Side-chain changes in a minibinder against CheD

The surface that the binder covered on the probable chemoreceptor glutamine deamidase CheD, from Rheinheimera, was made largely of strands and loops, with a short helix near the C terminus. It offered aromatic and aliphatic side chains for packing, interspersed with backbone groups available for hydrogen bonds.

Target sequence: MTHSAPVKVLMPGDYQFSVQPLRIQTLLGSCVAMVFWHPKKRIGGMCHYVLPTRKSNADNDARYADEFMRILLKEIEKHGTKPREYQVRLFGAANMFRQLKTTCADTGPDRNQSTELCHSCVNVSCRNRIAAINESRKYGFTVVEADLGGTVYRYVDFMVGTGTTLVRKAQLAALL

Starting sequence of the 69-residue minibinder: QIYFSPEVLRDPRLMKRVIKRRIPENEEIVYSKDSSEDEKDLAIYITESLAQILFRMNGGRGLEDVRTQ

Co-folded model of the target and the binder:
Amino acid sequence: MTHSAPVKVLMPGDYQFSVQPLRIQTLLGSCVAMVFWHPKKRIGGMCHYVLPTRKSNADNDARYADEFMRILLKEIEKHGTKPREYQVRLFGAANMFRQLKTTCADTGPDRNQSTELCHSCVNVSCRNRIAAINESRKYGFTVVEADLGGTVYRYVDFMVGTGTTLVRKAQLAALL
Amino acid sequence: QIYFSPEVLRDPRLMKRVIKRRIPENEEIVYSKDSSEDEKDLAIYITESLAQILFRMNGGRGLEDVRTQ
Repeated sequence: MTHSAPVKVLMPGDYQFSVQPLRIQTLLGSCVAMVFWHPKKRIGGMCHYVLPTRKSNADNDARYADEFMRILLKEIEKHGTKPREYQVRLFGAANMFRQLKTTCADTGPDRNQSTELCHSCVNVSCRNRIAAINESRKYGFTVVEADLGGTVYRYVDFMVGTGTTLVRKAQLAALL
Repeated sequence: QIYFSPEVLRDPRLMKRVIKRRIPENEEIVYSKDSSEDEKDLAIYITESLAQILFRMNGGRGLEDVRTQ
């Protein structure tokens, strides 16, 4: 019964929030999935953002981390909840573009929690990793898990009804 | 957003070959010093989208357990 819930697949720039059981799935290279789980109300969702930010825009677009956070804040307010009540999990930001010739901290041992070594890096994966950490902390969300950086694809499968998050990893060659 | 011709859409084997060709083409745009930032951003979006399409066409196969690096 629990594994018969409907399935929603997120393409880059999609998000889904749900108050009902739902499996939310996405594949990540350099992009980031942020998973949001309210353990008491058993509601939550996931996004798949592509880039940290863009020049100003009147509309919010979930392709951009900063704009998605504004969408999320409005969404959770509708449910009478606050950021500190959610468990956040962060995945992705792999360096799929290794030909950029720089080694960023996104491959180092501190990549899941520190932004100090990469705050000036122009590599998209590093910028996305920094944004995931900074944007979630900025609004008072509780980050309970992060698996960011490296050089592997990540497949994330989040079950809203149980709060379970499963992650599978693969090298690009195995995907192709 | 991601365009495929009708002929490609009807033939999954051809579609997979097209995707496998287009991913490295878009990665070259990201690497190129001649690409504008907007072109690089679009290429990142296209690459990520194509990878997801290919993964779903393979029935979610091609992933293996990978130990933490």

All structures and binding changes described here were computed by a structure prediction model, not measured.

The binder's third helix supplied most of the contacts, with its second helix and C-terminal tail adding others. Each mutant was compared with the parent sequence, meaning the best design up to that point, and its mutations were carried forward only if predicted binding improved.

The predicted verdict on E27D+A51L+V66A was reduced binding. The shorter Asp27 still lay against target Phe97 and also reached Gln99. Leu51 gave up the contact that alanine had made with target Tyr153 and met Met96 and Leu175 instead, while Ala66 traded packing against target Lys169 for a backbone hydrogen bond to Val167. Leucine may have been too long for the space beside Tyr153, but the three effects could not be separated.

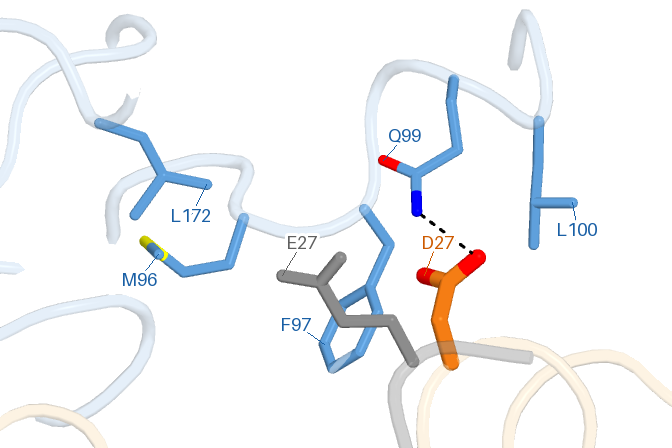
E27D, with the old side chain in gray, the new one in orange, and target residues including Phe97 and Gln99 in blue. In every panel, a dashed line is a polar contact in that particular model; the text counts only contacts that most of the models share.

Applied to the parent sequence, V30A+S49V+L54P was predicted to disfavor binding. Ala30 no longer reached target Phe97, although Val49 added target Met11 to its Pro12 contact and Pro54 touched Leu172 as well as Leu176. Binder Gln52 lost its hydrogen bond to the backbone of target Leu10. Proline cannot donate a backbone hydrogen bond, so strain in the third helix was one plausible cost, and the lost packing at Phe97 another.

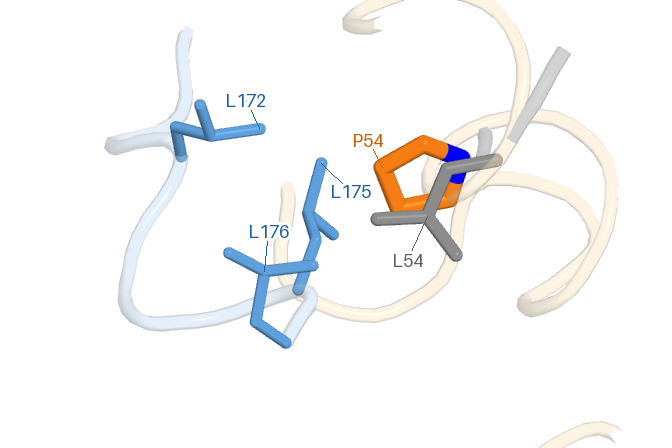
L54P beside target Leu172, Leu175 and Leu176.

As a result of Q52I, predicted affinity fell sharply. In the third helix, Gln52 had formed hydrogen bonds to target Thr26 and to the backbone of Leu10 and Leu27. Isoleucine rested against target Met11, Pro12 and Leu27 but had no polar group to offer. In this parent sequence, the packing apparently did not make up for the lost bonds.

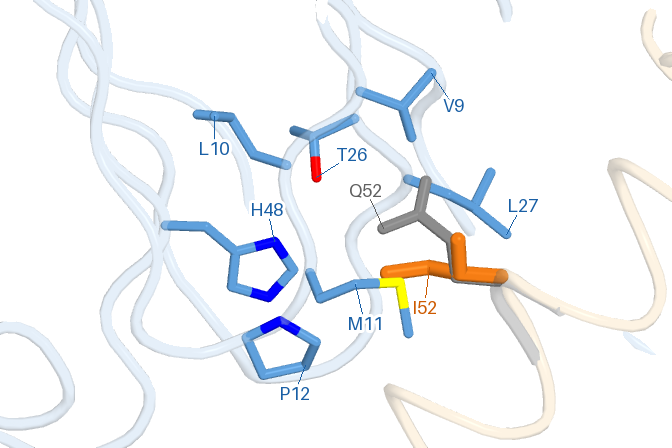
Q52I among target Leu10, Met11, Pro12, Thr26 and Leu27.

For Q69L, the computed verdict was essentially unchanged binding. Neither glutamine nor leucine at the binder's last position made a lasting contact with the target, so the added hydrophobic surface presumably had nothing to bury itself against.

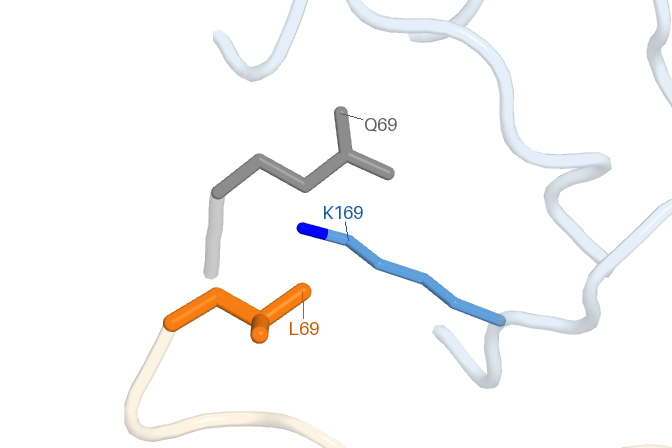
Q69L near target Lys169, with the old binder laid onto the new pose.

Introduced into the parent sequence, K33P favored binding in the model. Position 33 lay in the loop after the second helix, and neither residue there held a contact with the target. Elsewhere, binder Tyr31 gained packing against target Leu100, and binder Asn58 a hydrogen bond to the backbone of target Leu175. Proline restricts backbone motion and may have steadied the placement of the neighboring helices. This mutant became the parent sequence.

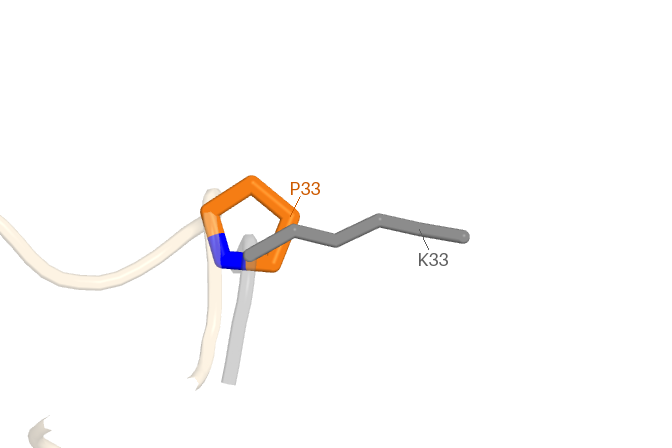
K33P, with no target residue close enough to be drawn.

With T47V, predicted affinity held. Valine has the shape of threonine, with a methyl group in place of the hydroxyl, and from the third helix it kept the contact with target Phe97 and added Met96. Binder Lys20 and Leu54, however, lost their hold on target Leu176, perhaps offsetting any gain. Threonine was retained.

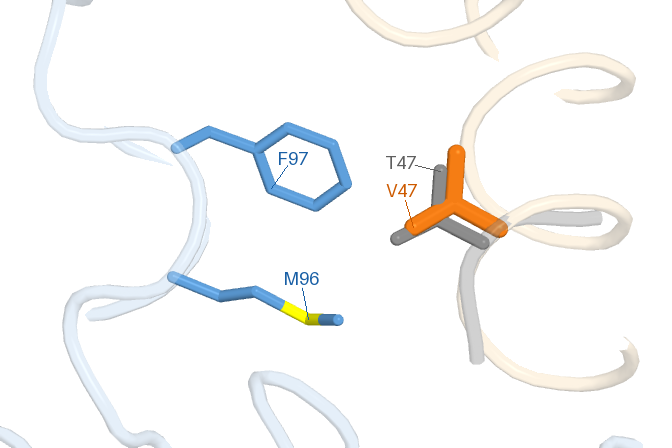
T47V beside target Met96 and Phe97.

The verdict on Y31E was little change in predicted binding. In the second helix, Tyr31 had lain against target Phe97, Gln99 and Leu100 and formed a hydrogen bond to the backbone of Arg98. Glutamate preserved that bond and packed against Phe97 and Arg98, which suggested that the ring was dispensable. The parent sequence stayed as it was.

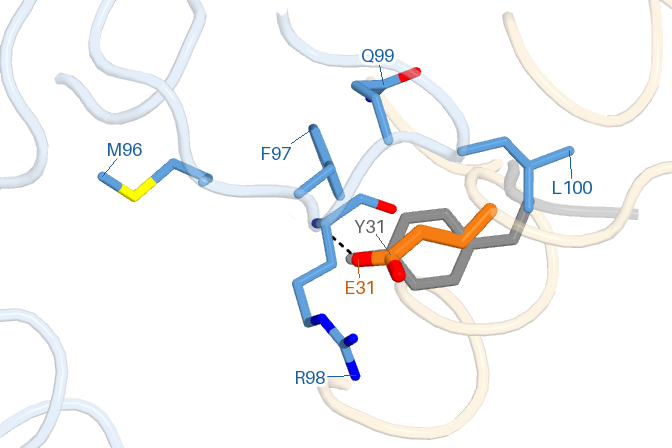
Y31E along the target stretch from Met96 to Leu100.

Applied to the parent sequence, E48H+F55N+E64Y strongly disfavored predicted binding. Glu48 had been hydrogen-bonded to target His48 and the backbone of Gly29 and Ser30. Phe55 had covered target Leu27, Tyr155 and Leu175, and the backbone of Glu64 had paired with that of target Lys169. The mutant could not be placed reliably, so its contacts were unknown. Losing a hydrogen-bonded carboxylate and a large hydrophobic ring together was a likely cause.

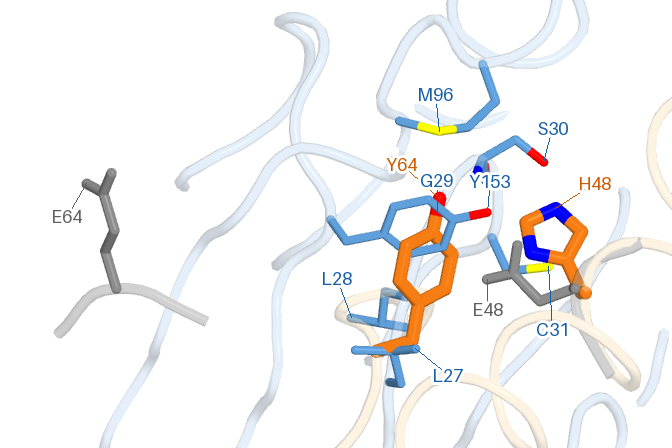
E48H and E64Y, with the mutant laid onto the earlier design's pose and target residues including Gly29, Ser30 and Cys31 drawn.

After Y45F, computed affinity stayed about level. Phenylalanine in the third helix met target Pro12, Val50 and Arg63 just as tyrosine had, although binder Glu48 lost its contact with Pro12. The hydroxyl seemed to contribute little, and the mutation was not kept.

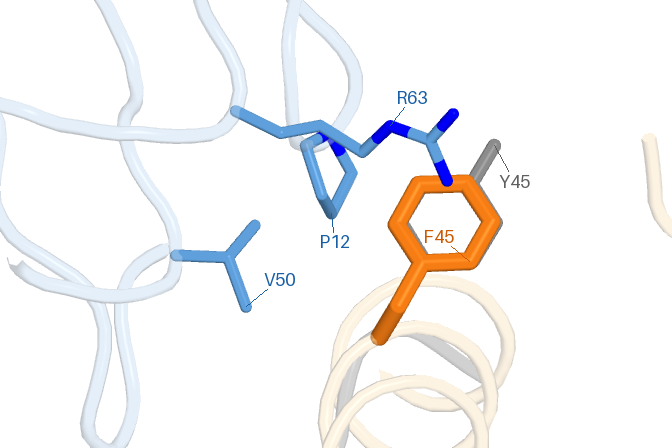
Y45F beside target Pro12, Val50 and Arg63.

The modelled verdict on Q1M+Y45I+T47V was weaker binding. Position 1 stayed clear of the target, and Val47 kept the contact with target Phe97. Ile45 still touched target Val50 and Arg63 but no longer reached Pro12. Because T47V alone had been neutral, suspicion fell on position 45, where a branched side chain might cover less of the surface than a flat ring.

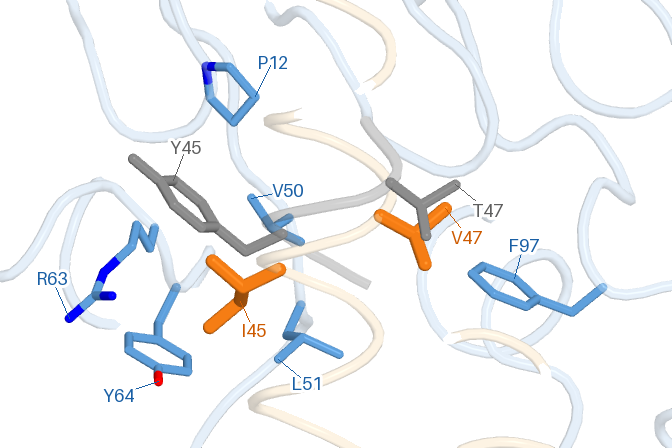
Y45I and T47V with target residues including Pro12, Val50, Arg63 and Phe97.

Made in the parent sequence, Y31E+A51V+R56F was predicted to favor binding. Glu31 kept the hydrogen bond to the backbone of target Arg98 and lay against Phe97, Arg98 and Gln99. Val51 retained target Tyr153, which leucine had lost, and added Leu172. Where Arg56 had packed only against target Val9, Phe56 also covered Tyr155. Since Y31E alone had been neutral, the gain probably came from better hydrophobic packing along the third helix, although neither mutation there was tested alone. All three joined K33P in the new parent sequence.

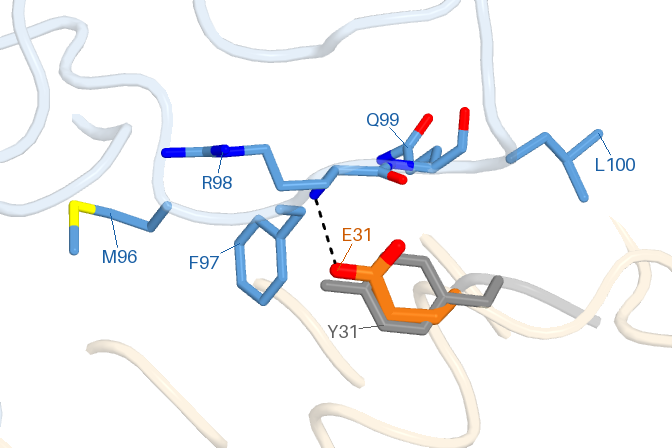
Y31E beside target Phe97, Arg98, Gln99 and Leu100.

As a result of P24A+Q52I+N58K, expected affinity decreased. Position 24, in the second helix, had no stable target contact before or after. Ile52 again lacked the hydrogen bonds of glutamine, while Lys58 bonded to the backbone of target Leu175 and Leu176, where asparagine had only grazed Leu175. Binder Glu64 also lost its packing against target Lys169 and Ala170. The contacts did not single out one cause.

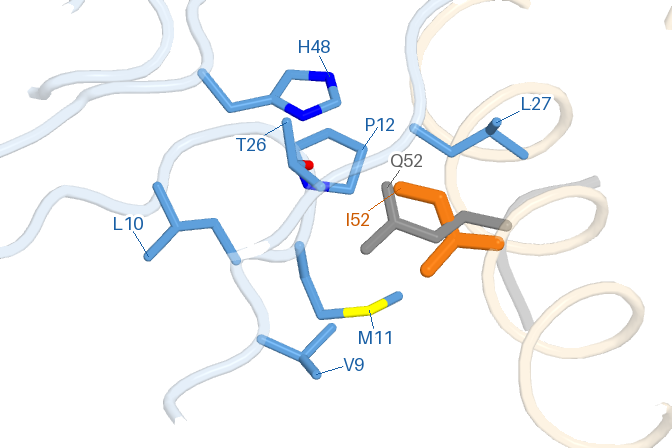
Q52I with target Leu10, Met11, Pro12, Thr26 and Leu27.

For Q52I alone, the predicted verdict this time was unchanged binding. Isoleucine made the same exchange of hydrogen bonds for packing as before. Binder Glu48 lost its bonds to target Ser30 but regained Pro12, and binder Lys20 and Val30 gained contacts with target Leu176 and Gln99, respectively. The mutations acquired since the start may have made the interface less dependent on Gln52. The result also implied that Q52I by itself did not explain the preceding loss. Glutamine was retained.

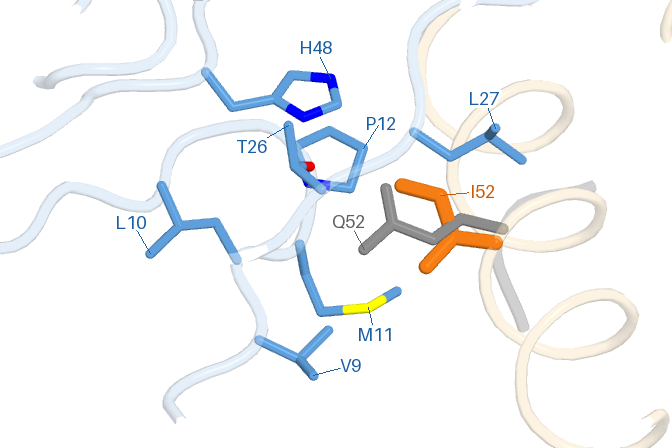
Q52I and the surrounding target residues, including Met11, Pro12 and Leu27.

Applied to the parent sequence, E37K+E48D+L63V disfavored binding in the model. Glu37 had made no regular contact, whereas Lys37 brought a positive charge close to target Arg127. Asp48, one methylene shorter than glutamate, bonded to target Ser30 and the backbone of Cys31 but lost the backbone bonds to Gly29 and Ser30. In the tail, Val63 left target Tyr155 and lay along Arg168, Lys169 and Ala170. Repulsion and shorter reach could both have contributed, and a new salt bridge from binder Asp65 to target Arg168 evidently did not compensate.

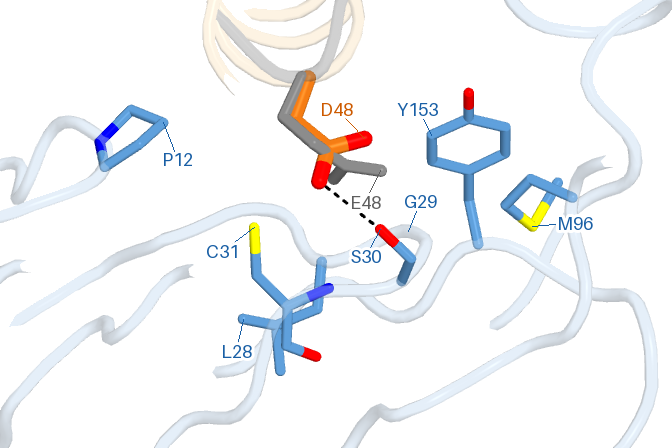
E48D beside target Leu28, Gly29, Ser30 and Cys31.

With I23H+F55Y+F56W, predicted affinity dropped steeply. His23 lost a faint contact with target Leu176. Tyr55 only brushed target Leu175, where phenylalanine had also covered Leu27 and Tyr155, and Trp56 kept Tyr155 but lost Val9. The binder shifted, drawing its Glu31 away from target Phe97 and its Tyr45 away from target Val50 and Arg63. The enlarged neighboring rings may have been too bulky to sit in the original arrangement.

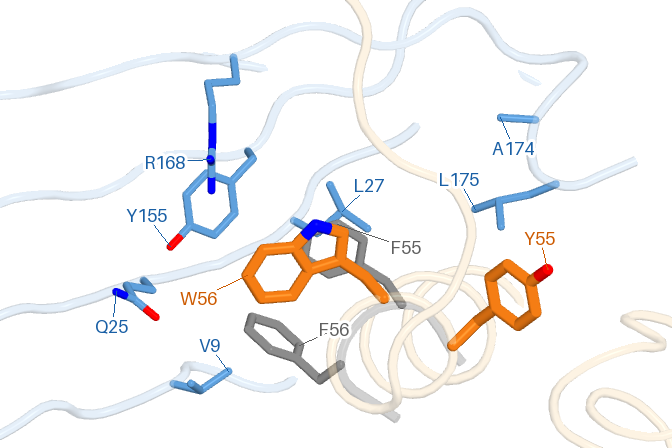
F55Y and F56W with target residues including Val9, Leu27, Tyr155 and Leu175.

The computed verdict on F55T was greatly reduced binding. Small, polar threonine lost the packing against target Leu27, Tyr155 and Leu175, and the binder adopted a different pose in which Thr55 merely skimmed Tyr153 and Leu172. This single mutation pointed to Phe55 as a hydrophobic anchor that helped set the binder's orientation.

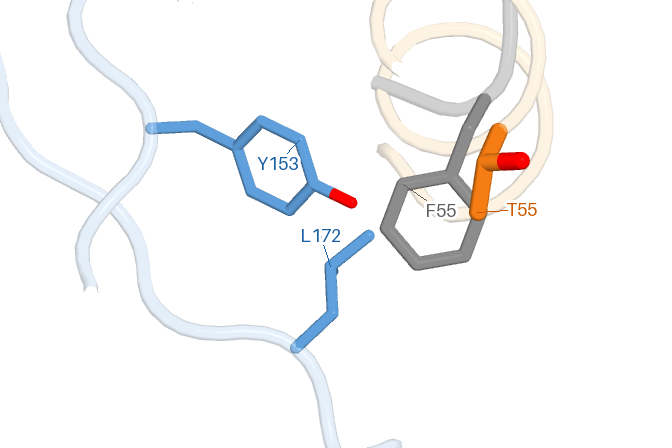
F55T near target Tyr153 and Leu172, with the old binder laid onto the new pose.

Introduced into the parent sequence, Y45Q was predicted to disfavor binding strongly. The pose changed here too, with Gln45 against target Leu51 and Val124 instead of Pro12, Val50 and Arg63. A flexible amide was apparently a poor substitute for the broad nonpolar face of a ring.

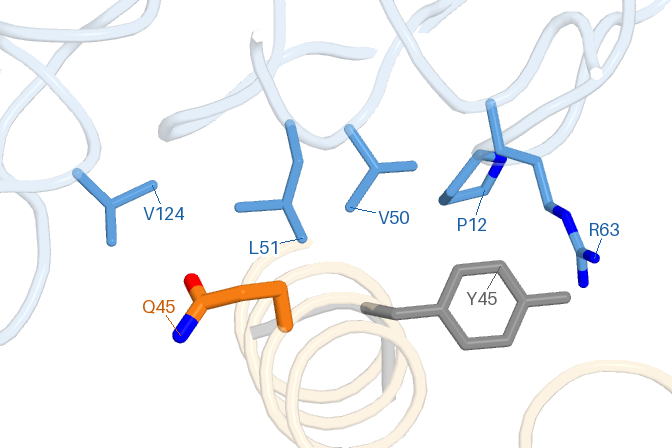
Y45Q with target Pro12, Val50, Leu51, Arg63 and Val124.

When Y45F was made in the newer parent sequence, predicted affinity held. Phe45 preserved the contacts with target Pro12, Val50 and Arg63, and binder Lys20 gained packing against target Leu176. Set beside the isoleucine and glutamine mutants, this supported the ring as the useful feature. Tyrosine remained.

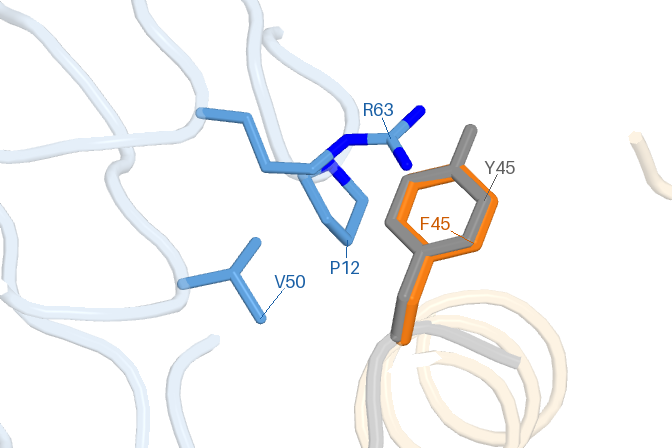
Y45F against target Pro12, Val50 and Arg63.

The best design overall carried Y31E+K33P+A51V+R56F. It was predicted to bind far better than the starting sequence, and its interface was modelled with confidence.

Final sequence: QIYFSPEVLRDPRLMKRVIKRRIPENEEIVESPDSSEDEKDLAIYITESLVQILFFMNGGRGLEDVRTQ

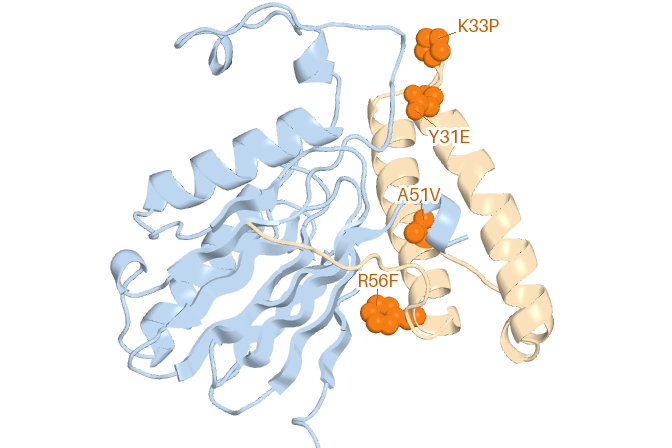
The whole final complex, with the target in pale blue, the binder in pale orange and the side chains that differ from the start as orange spheres.

Taken together, the predictions favored a binder anchored by its third helix, with phenylalanine at position 55 against target Leu27, Tyr155 and Leu175, and tyrosine or phenylalanine at position 45 against target Pro12, Val50 and Arg63. On the evidence of combined mutations, they also favored Glu48 reaching the backbone of target Gly29 and Ser30, a compact Val51 beside target Tyr153 and Leu172, and Phe56 over target Val9 and Tyr155. Gln52 and its hydrogen bonds were the safer choice, since isoleucine was tolerated only in the improved background. Outside that helix, proline helped at loop position 33, and position 31 accepted either tyrosine or glutamate against target Phe97.

The predictions argued most clearly against replacing the binder's rings at positions 45 and 55 with smaller polar side chains. Less certainly, they argued against enlarging the rings at 55 and 56 together, shortening or replacing Glu48, putting proline inside the third helix, and placing a positive charge near target Arg127.